The target is an HPt domain-containing protein from Nitrospira.

Target sequence: MSEYAAILDLPAALNRLDGDKELFLTLAGMFLERTVQDIVSIRAALDAHDLPRLAKEAHRLKGSAMEFCAAPMVEAAKQLEHSARSGVANDMSVLYGTMQQELDRLTTALEAIIHTGFPE

Starting binder sequence: QEEEEDEFDSEFDKLYEALFYLLRRLRRAEEEEDEEDSEESERERKKLKRLIREVVEILRRRRRRRRRRRRRQ

Backbone model:
């Protein structure tokens, strides 16, 4: 059981890649680079009340998090996506905040793995 | 002119999205292995892994070229 188990299922994510740690680290780095823009795009859509764009962007981030087996992040993105798609706007700032917190947890874990290595 | 904001390479975005699409396909192929036809699923997984590695190499080459341009400034 790794210290990251509350954030992502690292054994499952590695197993899909046949244990290829170098590939995992490359994918993690690309995800980290892309999420900077993803958050900007989601925040812009939220500020503009552009619900179709918000749903689309949350959906894309949800898909990326699924490939890291990051269930809490996946669920947070799913709830934001669902709220945007249904048009219920009264709780979206709260859902955005929750998603941002889970994304911070995921990106911090991925950065730690990149810089300090895989847990034993 | 807003050329300085072209850090966001549209080709990079397309390759990134293709990469994660291939990863999703790989995950689905693994799930189908539990149902049956493991030989076909194994061939599909091997093909997807090759494609993923090719896309990753393309992305790595483009990132290196972009970094070299920035270092000259």
């Amino acid at each position: 059981m790794s210290e990251y188990a509350a954030i992502l299922d690292l054994p499952a994510a590695l197993n899909r890649l046949d244990g290829d740690k170098e590939l995992f680290l490359t994918l993690a780095g690309m995800f980290l680079e892309r999420t900077v823009q993803d958050i900007v795009s989601i925040r812009a859509a939220l500020d503009a009340h552009d619900l179709p764009r918000l749903a689309k962007e949350a959906h894309r981030l949800k898909g990326s998090a699924m490939e890291f087996c990051a269930a809490p992040m996946v669920e947070a993105a799913k709830q934001l996506e669902h709220s945007a798609r249904s048009g219920v706007a009264n709780d979206m700032s709260v859902l955005y905040g929750t998603m941002q917190q889970e994304l911070d947890r995921l990106t911090t874990a991925l950065e730690a793995i990149i810089h300090t290595g895989f847990p034993e | 002119q807003e050329e300085e904001e072209d850090e966001f390479d549209s080709e990079f975005d397309k390759l990134y999205e293709a990469l994660f699409y291939l990863l999703r396909r790989l995950r689905r192929a693994e799930e189908e292995e539990d149902e049956e036809d493991s030989e076909e699923s194994e061939r599909e997984r091997k093909k997807l892994k090759r494609l993923i590695r090719e896309v990753v190499e393309i992305l790595r080459r483009r990132r290196r070229r972009r970094r070299r341009r920035r270092r000259r400034q």

All the structures and changes in binding described here come from computation, not from measurement.

What happens when the starting binder takes the substitutions Y16A+R24Q+R63V? On its first helix, Tyr16 rests against the target's Met30, Phe31 and Arg34, while Arg24 grazes target Gly63 and Glu67. On its second helix, Arg63 forms a salt bridge with target Glu33.

This candidate scores far below the starting design, which remains the running best. The model cannot place it confidently on the target. Losing both an aromatic ring and a charge pair is a plausible cause, though their effects cannot be separated.

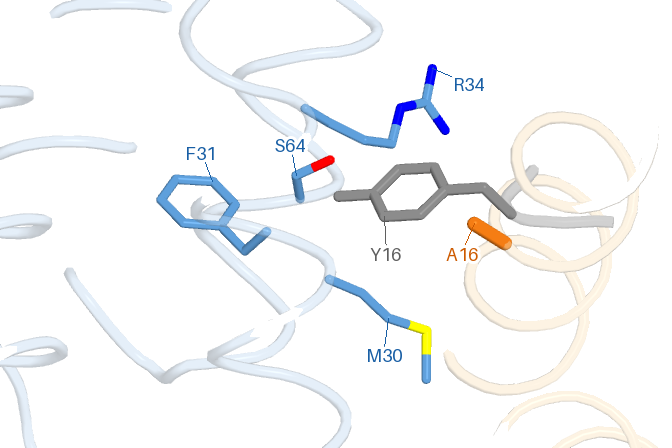
Y16A is shown near target Met30, Phe31, Arg34 and Ser64, with the old side chain in gray, the new one in orange and the target's residues in blue. Throughout, dashed lines are the polar contacts of just the one model drawn; a bond that most other predictions lack is treated as absent in the text.

How does D13E+R27A+I52A fare? The binder's Asp13 pairs with target Arg34. Its Arg27 pairs with target Glu67 while lying against the like-charged target Arg16, and its Ile52, on the second helix, touches target Leu23.

The candidate is predicted to bind far worse, and no reliable pose emerges. D13E preserves the charge, so suspicion falls more naturally on the alanines, which give up a salt bridge and hydrophobic bulk, but neither is tested alone.

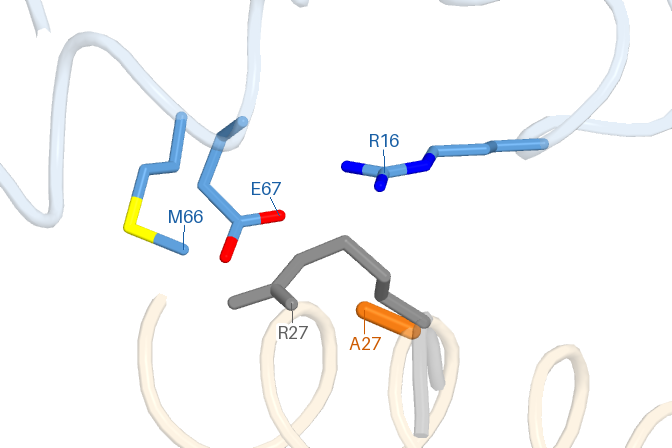
R27A is shown with target Arg16, Met66 and Glu67.

What does F20N+R24N+R53Y do? Binder Phe20 sits against the target's Ser64, Glu67 and Phe68, binder Arg24 makes only glancing contact, and binder Arg53 forms a salt bridge with target Asp20.

It ranks worse than the running best. Its placement is too uncertain to reveal new contacts. Tyrosine cannot replace arginine's charge opposite target Asp20, which may be part of the cost.

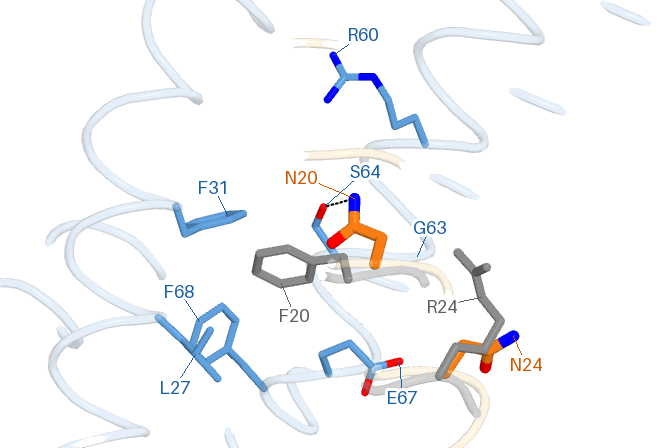
F20N+R24N is shown among target Leu27, Phe31, Arg60, Gly63, Ser64, Glu67 and Phe68.

Does E17W+R27F+R66K help or hurt? The binder's Glu17 forms salt bridges with target Arg34 and Arg60, and its Arg27 with target Glu67. Its Arg66 has no steady partner.

The combination is computed to be unfavorable, with no dependable pose. A reasonable inference is that aromatic rings are poor replacements for side chains that pair with the target's charges.

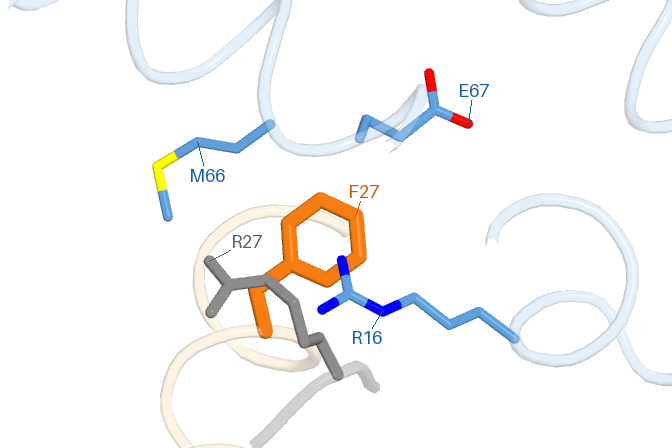
R27F appears beside target Arg16, Met66 and Glu67.

Where does Y16W+K49T+R63N rank? It enlarges the binder ring that meets target Met30, Phe31 and Arg34. It also replaces binder Lys49 and Arg63, the salt-bridge partners of target Asp18 and Glu33 respectively.

By the model, this candidate is less likely to bind than the running best. Its position on the target is unresolved, and the larger ring, the missing charges or both could be responsible.

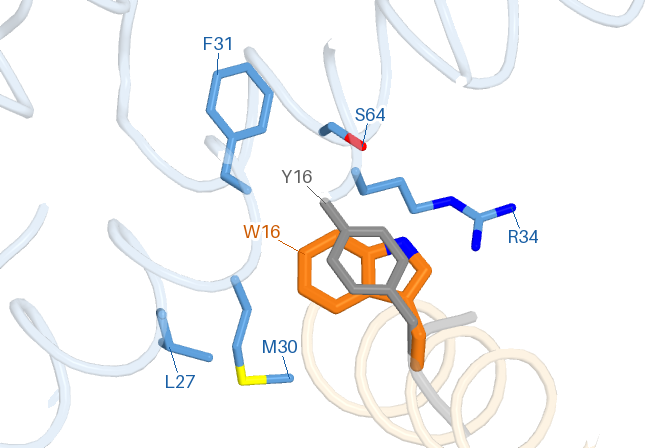
Y16W is drawn with target Leu27, Met30, Phe31, Arg34 and Ser64.

What about Y16W alone? Only the binder's tyrosine against target Met30, Phe31 and Arg34 changes.

This candidate scores below the running best and has no trustworthy pose. Here the tryptophan itself accounts for the loss. Its fused rings may be the wrong size or shape for the surface that tyrosine covers.

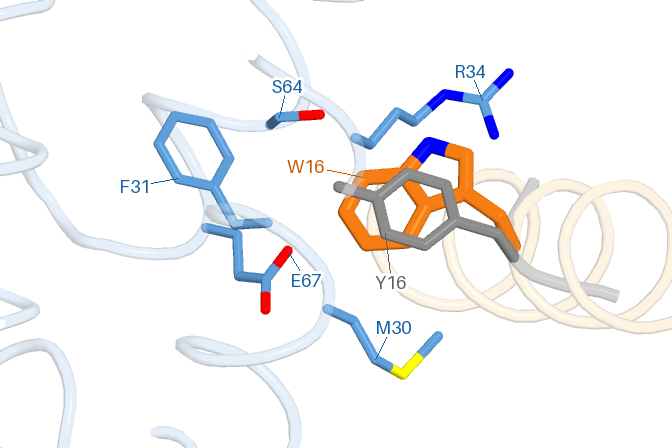
Y16W is drawn with target Met30, Phe31, Arg34, Ser64 and Glu67.

What follows from R24G+R27L+R53H? Of these binder arginines, Arg24 brushes target Gly63 and Glu67, Arg27 meets target Arg16 and Glu67, and Arg53 pairs with target Asp20.

Binding is predicted to be worse, and the model settles on no clear arrangement. The loss of salt bridges may matter, as may glycine's tendency to destabilize a helix.

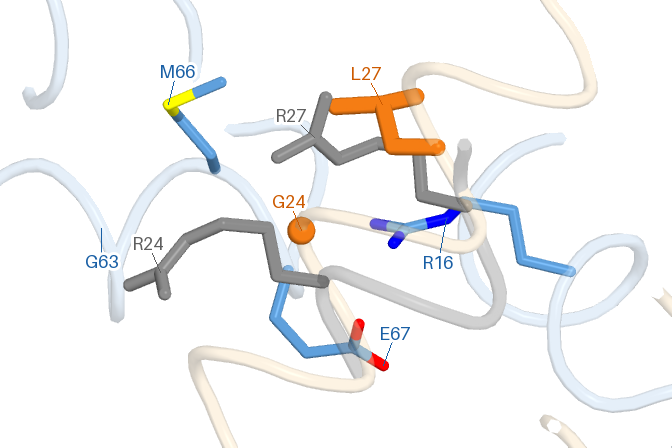
R24G+R27L is shown near target Arg16, Gly63, Met66 and Glu67.

How does Y16T compare with the running best? A small polar side chain replaces the binder ring lying on target Met30, Phe31 and Arg34.

It ranks worse, so the starting design stays. There is no firm pose to inspect, but threonine is probably too short to cover the same surface. Together with Y16W, this suggests that the position prefers something close to tyrosine's size and shape.

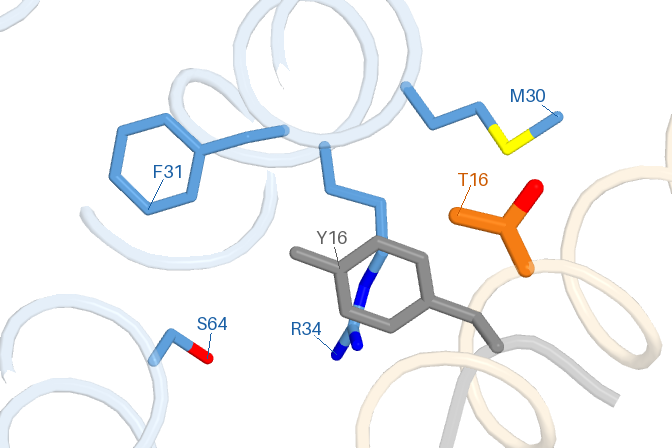
Y16T appears with target Met30, Phe31, Arg34 and Ser64.

What is the effect of K49L? Lys49, on the binder's second helix, forms a salt bridge with target Asp18.

The candidate is predicted to bind far better and becomes the running best, so K49L is carried forward. Leu49 nestles against target Leu17 and Asp18, while binder Arg45 takes over the salt bridge. Binder Leu26 now reaches target Arg16, and binder Phe20 reaches target Arg34. In exchange, binder Tyr16 leaves target Phe31, and binder Glu17 loses its bridges to target Arg34 and Arg60. The likely benefit is that leucine gives target Leu17 a hydrophobic neighbor without leaving the adjacent aspartate unpaired.

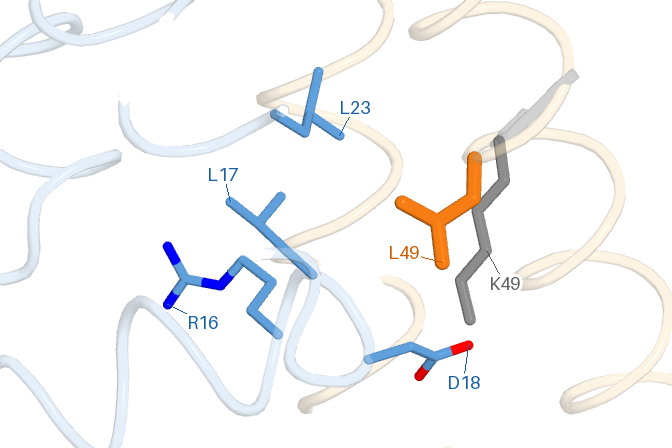
K49L is shown among target Arg16, Leu17, Asp18 and Leu23.

What does adding L23F+E31R+R60Q do? Binder Leu23 lies against target Leu27 and Glu67, binder Arg60 rests on target Thr26, and binder Glu31 has no lasting contact.

This candidate scores above the running best, and all three substitutions are kept. Phe23 retains leucine's partners and extends to target Leu17, Gln60 stays on target Thr26, and Arg31 finds no steady partner. Binder Phe20 trades target Arg34 for His59 and Gly63, binder Leu19 eases off target Leu27, and binder Arg27 loses its bridge to target Glu67. Fuller coverage of the target's leucines by the phenyl ring is a plausible explanation, although L23F is not isolated.

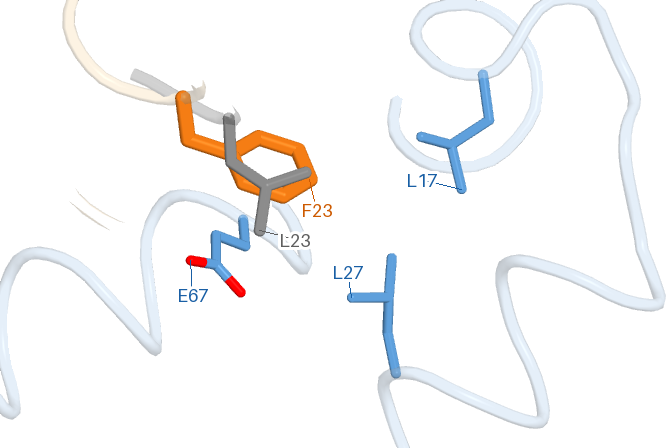
L23F is shown with target Leu17, Leu27 and Glu67.

How do the conservative substitutions L19M+L26F+E30D fare? All lie on the binder's first helix, where Leu19 skims target Leu27 and Met30. Leu26 and Glu30 both lean on target Arg16, the glutamate also forming a salt bridge.

They are computed to be unfavorable together. Met19 contacts target Leu27, Phe26 stays on target Arg16, and binder Arg45 gains a hydrogen bond to that arginine's backbone. The shorter Asp30 keeps the salt bridge but loses the packing. That could contribute, but the contacts do not clearly explain the result.

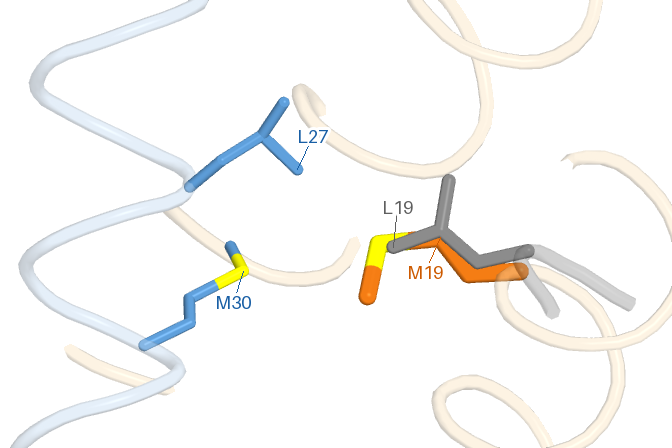
L19M appears beside target Leu27 and Met30.

What comes of Q1S+D6R+F20D? The binder's Gln1, at the tip of the chain, and Asp6, early in the first helix, have no steady target contacts. Its Phe20 rests on target His59 and Gly63.

The model finds this candidate more likely to bind, making it the running best with all three substitutions. Ser1 and Arg6 still have no steady partners, and the binder's new Asp20 sits near target Glu67, where like charges should repel. These contacts do not account for the gain, and no single substitution can be credited.

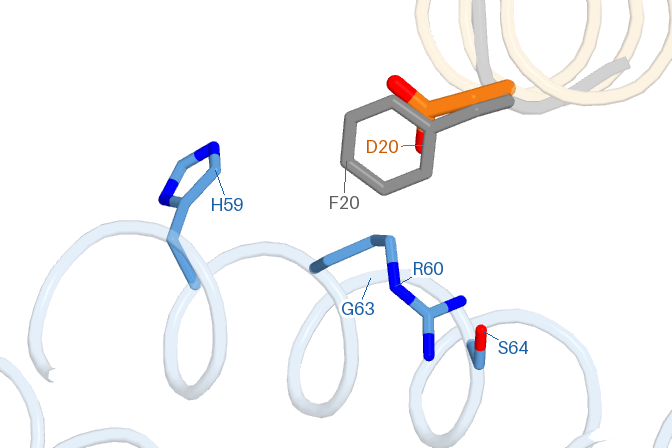
F20D is drawn with target His59, Arg60, Gly63 and Ser64.

Where does Y16E+F23W+R45Q stand? Binder Tyr16 covers target Met30 and Arg34, and binder Phe23 touches target Arg16, Leu17, Leu27 and Glu67. Binder Arg45 pairs with target Asp18.

It ranks far worse than the running best. Neither Glu16 nor Gln45 holds a contact, and Trp23 gains a hydrogen bond to target Glu67 but loses target Leu17. Binder Lys46 also loses a bridge to target Asp18 and binder Arg27 leaves target Arg16, although binder Arg53 settles against target Asp20 and Leu23. The new contacts probably cannot offset those lost around target Leu17, Asp18 and Met30.

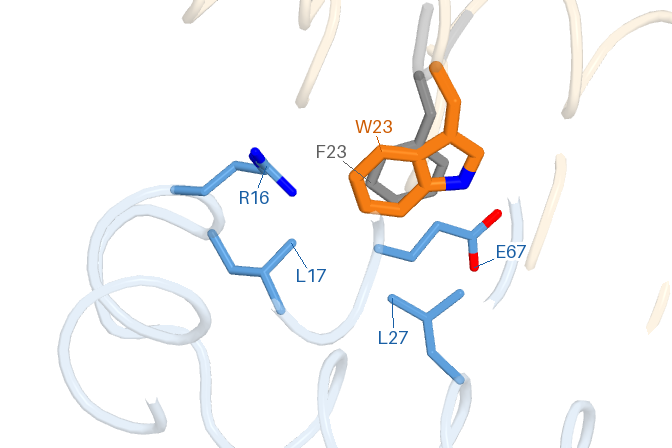
F23W is shown among target Arg16, Leu17, Leu27 and Glu67.

What happens with F23I+K46A+L49T? The binder's Phe23 and Leu49 approach target Leu17 from different helices. Leu49 also touches target Asp18, the salt-bridge partner of binder Lys46.

The prediction is for far worse binding, and the candidate cannot be placed with confidence. All three substitutions withdraw bulk or charge from the same patch, which suggests that target Leu17 and Asp18 help anchor the binder.

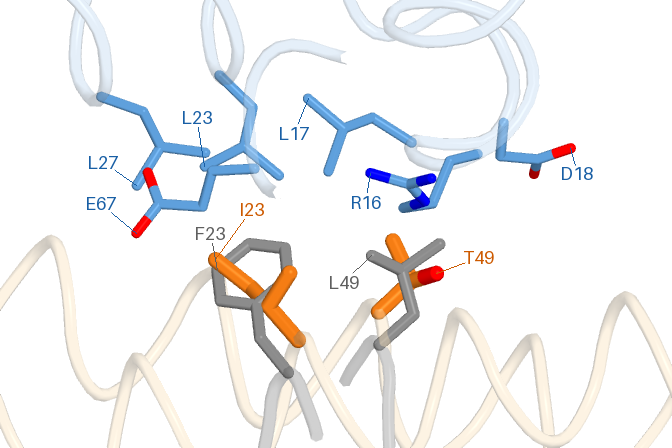
F23I+L49T is shown with target Arg16, Leu17, Asp18, Leu23, Leu27 and Glu67.

What does L26K do by itself? Leu26, on the binder's first helix, lies against target Arg16.

This candidate scores far below the running best. The binder shifts, leaving Lys26 just brushing target Asn15. Binder Tyr16 loses target Met30 and Arg34, which binder Phe12 now touches, and binder Asp13 pairs with that arginine. Binder Phe23 comes away from target Leu17. Leucine can lie along the hydrocarbon stem of an arginine, whereas lysine brings a like charge, so repulsion probably drives the rearrangement.

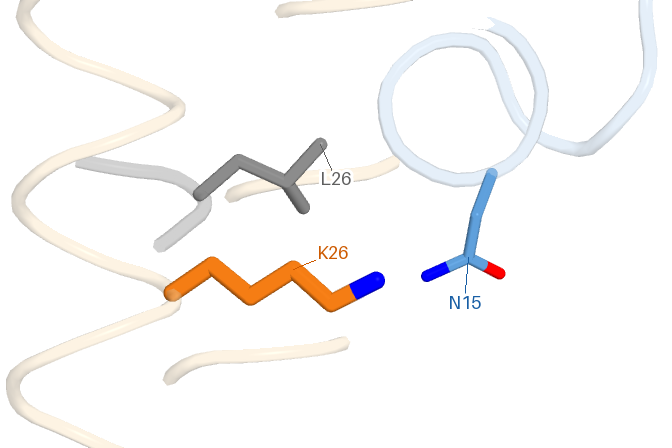
L26K is shown near target Asn15, with the old binder laid onto the new pose.

Does Y16F+R24A+R63L help or hurt? Binder Tyr16 rests on target Met30 and Arg34, and binder Arg24 now has no steady partner. Binder Arg63 lies along target Met30 and Glu33, forming a salt bridge with the latter.

By the model, the candidate is less likely to bind. Phe16 keeps tyrosine's partners, Ala24 has none, and binder Val56 gains target Leu27, but Leu63 scarcely reaches target Met30 and Glu33. Losing arginine's length and charge there seems the likeliest cost, though the other substitutions may contribute.

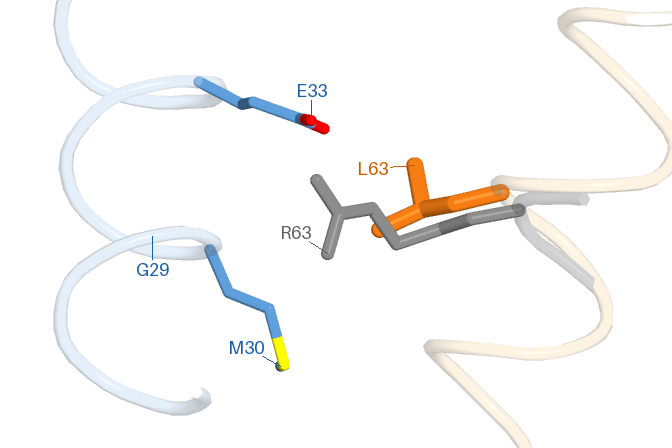
R63L appears with target Gly29, Met30 and Glu33.

How does L19Q+E30N+Q60F compare? Binder Leu19 lightly touches target Leu27 and Met30, binder Glu30 packs and pairs with target Arg16, and binder Gln60 spans target Thr26 and Met30.

The combination is computed to be strongly unfavorable. Gln19 only grazes target Leu27, Met30 and Glu67, Asn30 hardly reaches target Arg16, and Phe60 keeps target Thr26 but not Met30. The missing salt bridge is a likely contributor, perhaps compounded by a polar amide next to hydrophobic target residues.

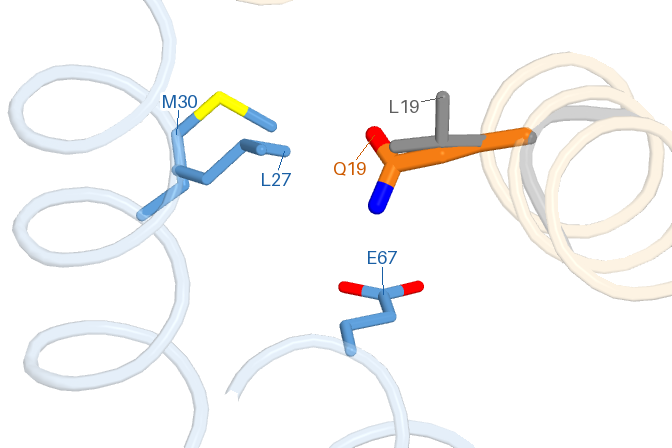
L19Q is drawn beside target Leu27, Met30 and Glu67.

The best design overall carries Q1S+D6R+F20D+L23F+E31R+K49L+R60Q. It is predicted to bind far better than the starting design, and its interface is modelled with confidence.

Final binder sequence: SEEEEREFDSEFDKLYEALDYLFRRLRRAEREEDEEDSEESERERKKLLRLIREVVEILQRRRRRRRRRRRRQ

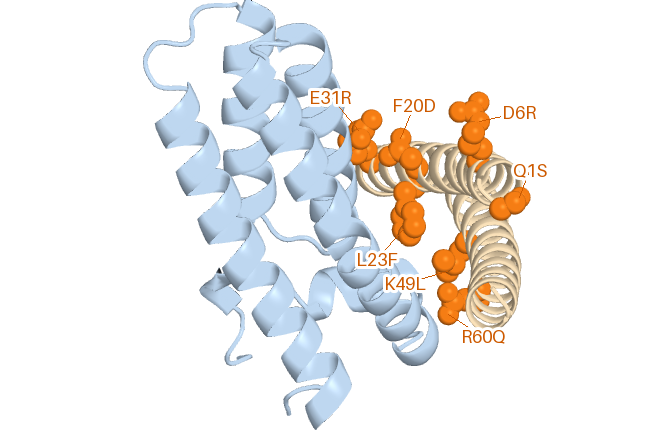
The whole final complex is shown with the target in pale blue, the binder in pale orange and the side chains that differ from the start as orange spheres.

For this target, the predictions favor hydrophobic packing bordered by complementary charges. The clearest evidence is for leucine at binder position 49, against target Leu17 and Asp18. Binder Phe23 joins it and also covers target Leu27, while candidates carrying tryptophan or isoleucine there, among other substitutions, rank far worse. Binder position 16 favors tyrosine over tryptophan or threonine against target Met30 and Arg34. Target Arg16 appears best served by nonpolar Leu26 and acidic Glu30 on the binder, with binder Arg27 lying alongside and reaching target Met66.

Along the binder's second helix, the favored design offers positive side chains to the target's acids: Arg45 and Lys46 to Asp18, Arg53 to Asp20, and Arg63 to Glu33. The binder's Val56, Leu59 and Gln60 add packing across target Leu23, Thr26 and Met30. The predictions argue against lysine at binder position 26 and, less directly, against removing those charge pairs or shrinking the side chains around target Leu17. Binder Asp20 arrives with other substitutions and sits near a like charge, so it is weak grounds for expecting that the target prefers an acid there.